Client: The target is a bacterial cytidyltransferase-like domain-containing protein.

Target sequence: MIVYTVGTFDLLHVGHLALLNHCKSLGDVLAVGVASDEVVNLYKPNVPVVPLEQRVEMLQALSCVDIVRPYHELEYVSGCIAVDVDIFVIGEDWGTQAHNLDVDAYLREMGKEIAQVRYNPRTSSTRIKQMVLAQSQAHRKPELMVS

Starting minibinder: SPSPEDRAIARFLKNPANEKFVLTDRFLAKLEKFARDRGLLDENGDFDEEKFLRAIYEGSLEDLFYGIKDKHSEEDLKKMAKAVKKALKEWKAQ

Structure prediction before any mutation:
Amino acid sequence: MIVYTVGTFDLLHVGHLALLNHCKSLGDVLAVGVASDEVVNLYKPNVPVVPLEQRVEMLQALSCVDIVRPYHELEYVSGCIAVDVDIFVIGEDWGTQAHNLDVDAYLREMGKEIAQVRYNPRTSSTRIKQMVLAQSQAHRKPELMVS
Amino acid sequence: SPSPEDRAIARFLKNPANEKFVLTDRFLAKLEKFARDRGLLDENGDFDEEKFLRAIYEGSLEDLFYGIKDKHSEEDLKKMAKAVKKALKEWKAQ
């Protein structure tokens, strides 16, 4: 069984690890598609903090990941074809945009499985960024302590 | 009979060799084990392109690669074999 999932995987954290370990448990080979900055910027207002090459390298180090596929267009059909997917894994925020509907239609036509994972991370890239900003503001000491 | 993992590896290998994948050490170890178990390595432990092609055309890999010679030219199969050989050789050189 070949499992394929996609994401940004910016600021790799234990939530990503839990998702990827679950994906690996569904099959024998786990392939992970990693969105380029250009792709992320099509649907998010900001670019990833970690450069694509480094996000790829971090995923390569995970024991549950067999293949990493960077992708540069917001569509999933080509990746599913390229890995010869059996199970395409999507998150709870799976939407109704064209790229979601296109891959759903392809997989159903081919008799392939879509598995939706309840992604409940203990942390997220947004949460990490918020914690860094809060720590930076907390390090701005009151001027009165200096005088 | 082939394991589920060997079936998945064989299906992956049928894809075009020029696809931009980044293979992990974990996958390359599985690929080498697959090649070793199927007698596709030479005496130096390198992937043997001629053994692969011979096995395809003689039908000894038909359990994993059914119909591949009908869908791919010999030149395409040589490209696949070269890509596997290159990937394993670069991995071993690390």

Consultant: Every effect on binding described here comes from a calculation on computed structures, with nothing measured experimentally.

Client: What does Thr24→His do to the binder in the first trial?

Consultant: It brings a large predicted loss. Thr24, in a binder loop, rests against the target's Gln60, Val65 and Asp66 and hydrogen-bonds to the backbone of the latter two. Histidine yields no reliable model of the complex, perhaps because its ring is too bulky for so close a fit.

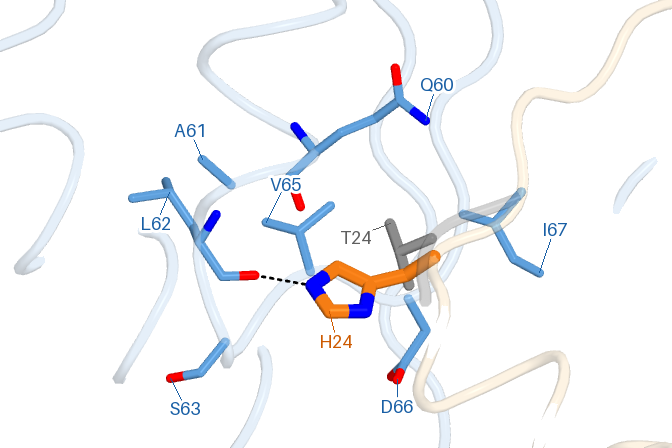
Thr24→His near target Gln60, Val65 and Asp66, with the old side chain gray, the new one orange and target residues blue. These views use one predicted model apiece and draw its polar contacts as dashes; the text follows the consensus of the predictions, so the two can differ.

Client: And Ala8→Glu, in the binder's first helix?

Consultant: That ranks lower than the starting design. Alanine sits against the target's hydrophobic Ile2 and Val29. Glutamate keeps those contacts and hydrogen-bonds to the backbone of target Met1, but it brings negative charge close to target Asp28 and Asp86. Repulsion may outweigh the added bond, and binder Glu19 also loses its salt bridge to target Arg69.

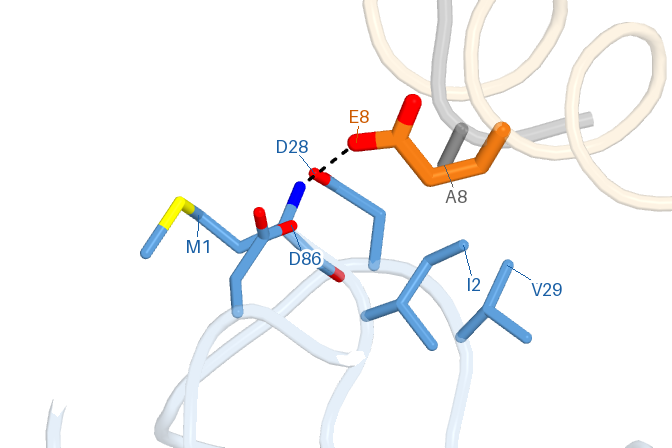
Ala8→Glu with target Met1, Ile2, Asp28, Val29 and Asp86.

Client: How about Ala8→Tyr together with Val22→Glu?

Consultant: Predicted affinity falls sharply, and the binder has no dependable placement. Its loop residue Val22 normally nestles against target Val56, Gln60 and Val68, pairing backbone to backbone with Val68. Glutamate could bury a charge on that largely nonpolar patch, while tyrosine could crowd the space Ala8 occupies. Either might be responsible.

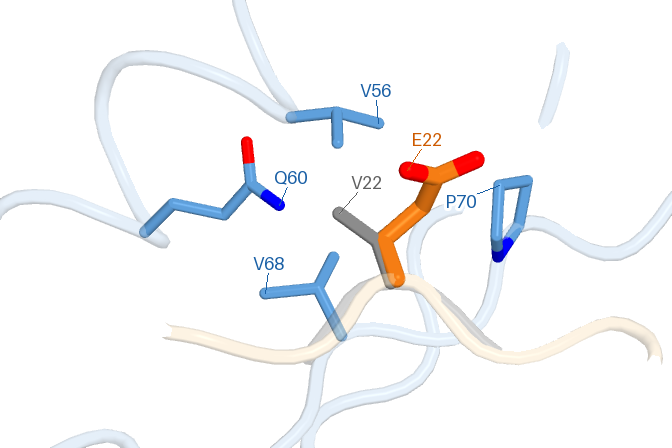
Val22→Glu with target Val56, Gln60, Val68 and Pro70.

Client: What comes of pairing Glu5→Ile with Glu19→Ile?

Consultant: The pair is expected to hurt. In the first helix, Glu5 only grazes target Asp28, and isoleucine makes fuller contact there. In the loop, however, Ile19 gives up glutamate's salt bridge to target Arg69 and its contact with target Ala82. That may be the cost, though the trial doesn't separate the two substitutions.

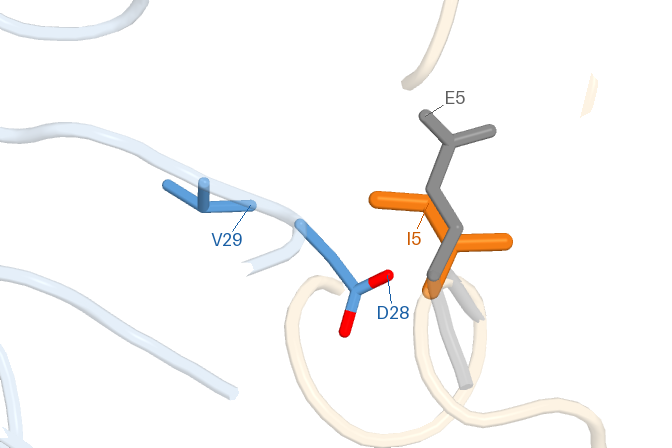
Glu5→Ile beside target Asp28 and Val29.

Client: Suppose the second helix takes Arg26→Lys and Phe27→Ser.

Consultant: That variant ranks far lower, with no trustworthy bound structure. Binder Arg26 hydrogen-bonds to the backbone of target Ser63, and Phe27 covers target Val29, Asp66 and Ile67. Lysine preserves the charge, whereas serine removes an entire aromatic ring. I suspect the missing ring, but the pairing leaves that open.

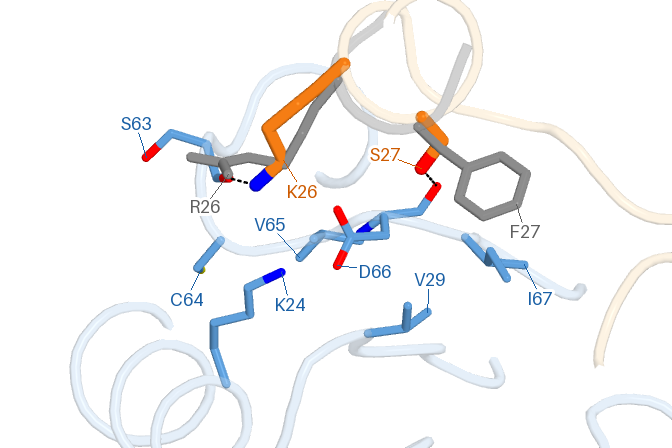
Arg26→Lys and Phe27→Ser with target Lys24, Val29, Ser63, Asp66 and Ile67.

Client: What about Glu5→Phe alone?

Consultant: It is predicted to bind more weakly. Where glutamate brushes target Asp28, phenylalanine merely brushes target Val29, so the ring finds little to cover. Binder Leu23 gains a backbone hydrogen bond to target Gln60, but Ala8 loses target Ile2, and Glu19 loses target Arg69 and Ala82. A small shift of the whole binder may be to blame.

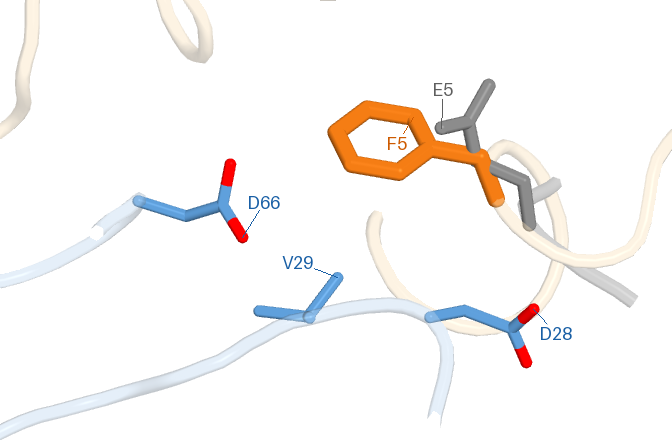
Glu5→Phe near target Asp28, Val29 and Asp66.

Client: How does Lys30→Gly compare?

Consultant: It is a predicted loss. From the binder's second helix, Lys30 forms a salt bridge with target Asp66 and a hydrogen bond to the backbone of target Asp28. Glycine keeps no stable contact and may also loosen the helix. The lysine seems worth having despite the like charge of target Lys24 nearby.

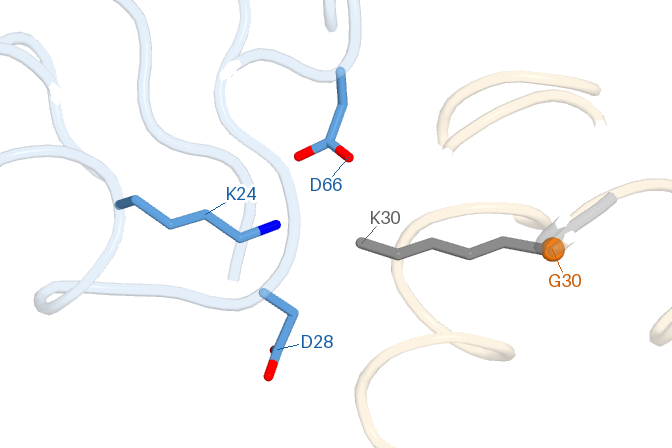
Lys30→Gly with target Lys24, Asp28 and Asp66.

Client: What happens with Arg11→Tyr plus Phe21→Gln?

Consultant: Predicted affinity drops steeply, and no convincing complex emerges. Arg11, in the first helix, makes salt bridges with target Asp84 and Asp86, which neutral tyrosine cannot reproduce. Loop residue Phe21 lies against target Ile67, Arg69, Ala82 and Val83, a mostly nonpolar surface that glutamine probably suits less well. Both substitutions could contribute, and the starting sequence remains the working design.

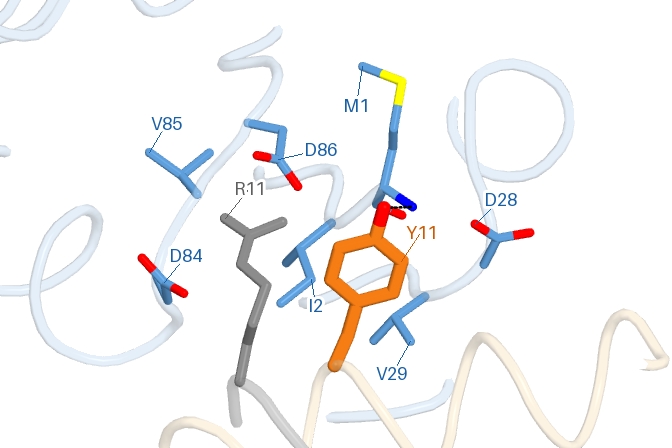
Arg11→Tyr with target Ile2, Asp84 and Asp86.

Client: And Lys20→Glu with Arg26→Leu?

Consultant: This pair ranks higher, and both substitutions enter the working design. In the binder loop, Lys20 only skims target Val68, Arg69 and Pro70, while Glu20 forms a salt bridge to Arg69, taking over from binder Glu19. Leu26 trades arginine's hydrogen bond to target Ser63 for packing against target Cys64 and Asp66, and removes a positive charge near target Lys24. Better charge matching at both sites is a plausible explanation, but neither substitution can be credited alone.

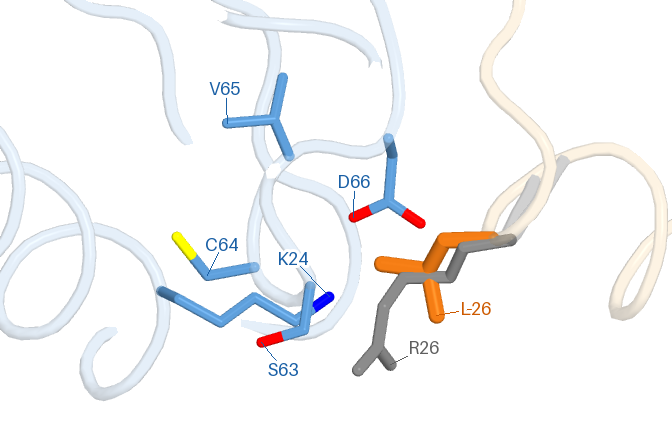
Arg26→Leu with target Lys24, Ser63, Cys64 and Asp66.

Client: On that background, what do Ala17→Ile and Phe27→Thr do?

Consultant: They are expected to hurt badly, leaving the binder's position uncertain. In the working design, loop residue Ala17 touches target Ala82, and Phe27 lies over target Asp66 and Ile67. Threonine, like serine earlier, is small and polar and probably can't cover that surface, although the bulkier Ile17 may share the blame.

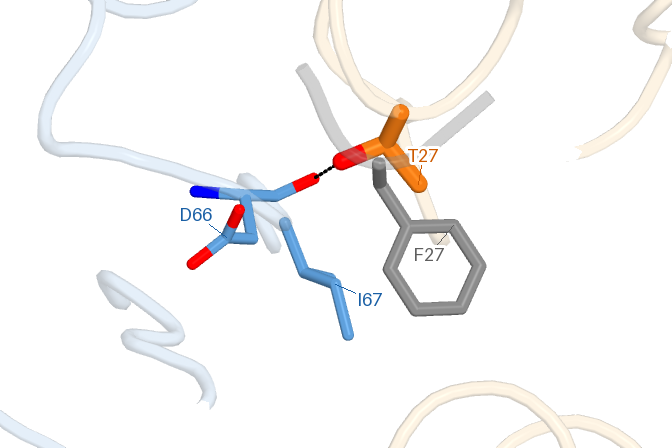
Phe27→Thr beside target Asp66 and Ile67.

Client: How does Phe21→Glu fare alongside Lys30→Ile?

Consultant: The result is a large predicted loss, without a credible binding arrangement. Glutamate puts a charge where the binder's ring meets target Ile67, Ala82 and Val83, and isoleucine cannot make lysine's salt bridge to target Asp66. Each removes chemistry that appears to suit its site, so their shares are unclear.

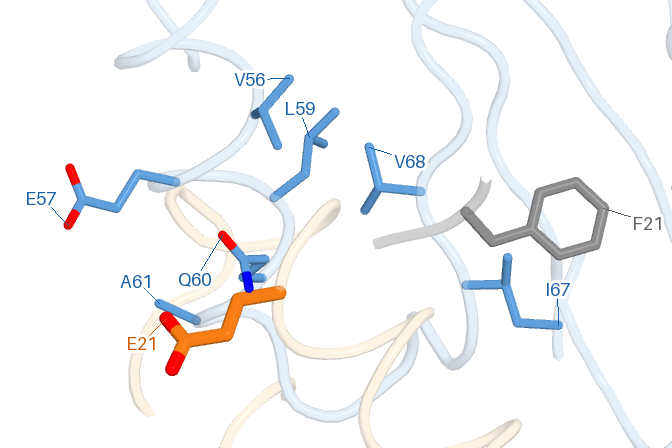
Phe21→Glu, with the variant laid onto the earlier design's pose, near target Val56, Gln60, Ile67 and Val68.

Client: What of Glu5→Asp combined with Lys30→Ala?

Consultant: It ranks far below the working design, and the complex can't be modelled with confidence. Aspartate keeps a negative charge near target Asp28, while alanine gives up lysine's bonds to target Asp28 and Asp66. That fits a useful role for binder Lys30, but the contacts don't explain why this setback exceeds the one with glycine.

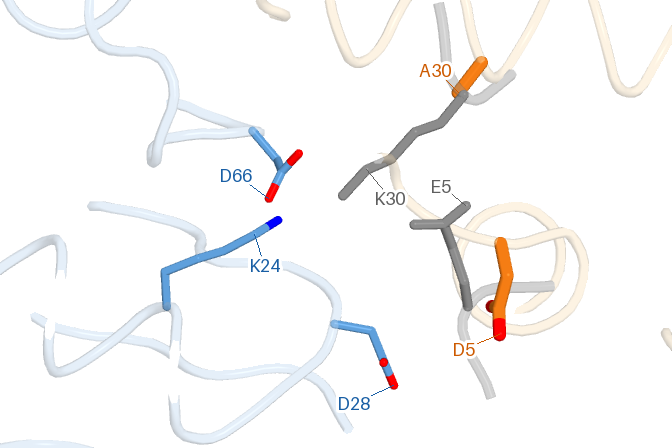
Lys30→Ala and Glu5→Asp with target Lys24, Asp28 and Asp66.

Client: And Arg11→Val by itself?

Consultant: Predicted affinity falls. Valine touches target Val83 but forfeits arginine's salt bridges to target Asp84 and Asp86 and its hydrogen bond to the Asp84 backbone. The first helix seems to resettle, with binder Phe12 leaving target Ile67 and Glu5 approaching the like charge of target Asp28. I infer that arginine's reach and charge help hold that helix in place.

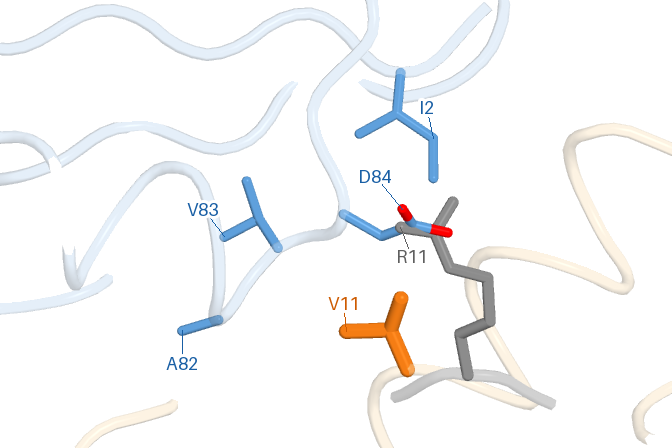
Arg11→Val, with the old binder laid onto the new pose, near target Ile2, Ala82, Val83 and Asp84.

Client: What does Phe27→Met give?

Consultant: A design predicted to bind more weakly. Methionine meets the same target residues as phenylalanine, Asp66 and Ile67, so contacts alone don't account for the difference. A flat, rigid ring may fill this space better than a flexible chain, which would also fit the serine and threonine variants.

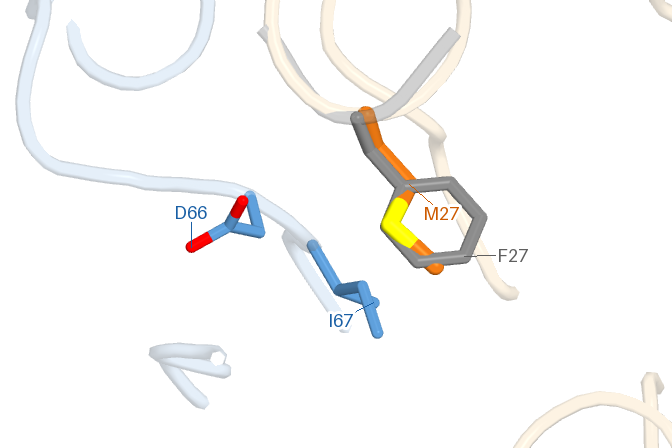
Phe27→Met against target Asp66 and Ile67.

Client: How about Asn15→Arg with Thr24→Ser?

Consultant: Together they rank lower. Asn15, in the binder loop, hydrogen-bonds to the backbone of target Ile81 and Ala82, whereas arginine hardly reaches Ala82. Serine preserves threonine's hydrogen bonds but, lacking its methyl group, stops packing against target Val65. Binder Val22 also loses side-chain contact with target Val68. Either substitution could loosen the loop's fit.

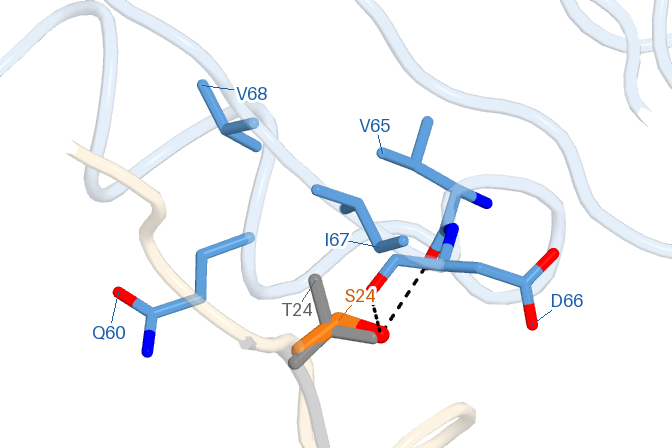
Thr24→Ser with target Gln60, Val65, Asp66 and Val68.

Client: What is the effect of Ala17→Leu?

Consultant: It is a predicted gain, and the working design adopts it. Alanine touches target Ala82, yet leucine has no lasting target contact. Elsewhere, binder Phe12 now reaches target Val83 and Leu23 meets target Ile67, while Ala8 loses target Ile2. The benefit may be indirect, through the way the loop settles. Isoleucine here came only with Phe27→Thr, so it offers no clean comparison.

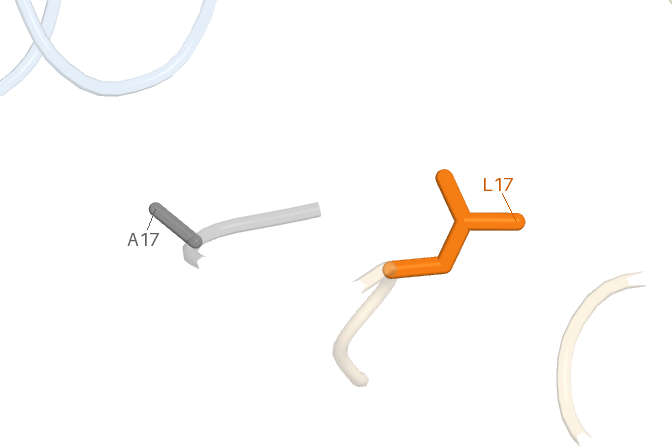
Ala17→Leu, with the old binder laid onto the new pose and no target residue close enough to be drawn.

Client: Which design comes out best overall?

Consultant: The one carrying Ala17→Leu, Lys20→Glu and Arg26→Leu. It ranks far higher than the start, and its interface is predicted with confidence.

Final sequence: SPSPEDRAIARFLKNPLNEEFVLTDLFLAKLEKFARDRGLLDENGDFDEEKFLRAIYEGSLEDLFYGIKDKHSEEDLKKMAKAVKKALKEWKAQ

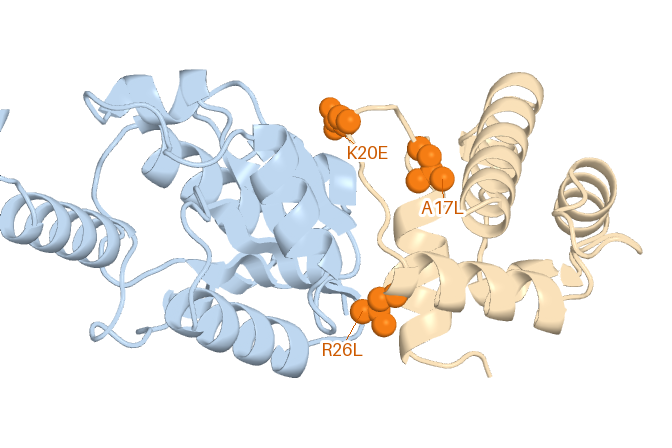
The whole final complex, with the target pale blue, the binder pale orange and side chains that differ from the start as orange spheres.

Client: So what does this target want from a binder?

Consultant: The predictions favor a hydrophobic center around target Ile67, met by binder Phe12, Phe21, Leu23 and Phe27. The evidence for a ring is clearest at position 27, where even methionine ranks lower. Alongside, binder Val22 and Thr24 pair their backbones with target Val68 and Asp66, and compact, branched side chains seem to suit both. Binder Asn15 adds hydrogen bonds to the target backbone at Ile81 and Ala82.

Around that center, they favor complementary charges: binder Arg11 for target Asp84 and Asp86, Lys30 for target Asp66, and Glu20 for target Arg69. The support for Glu20 is shared with Leu26, which takes a positive charge away from target Lys24. Leucine at binder position 17 is expected to help without direct contact.

They argue against an acid at binder position 8, a bulky ring at 24, and stripping the positive charge from 11 or 30. Polar replacements at 21, 22 and 27 also look unfavorable, though those appear only in combinations. Adding hydrophobic bulk at peripheral position 5 brings no predicted benefit.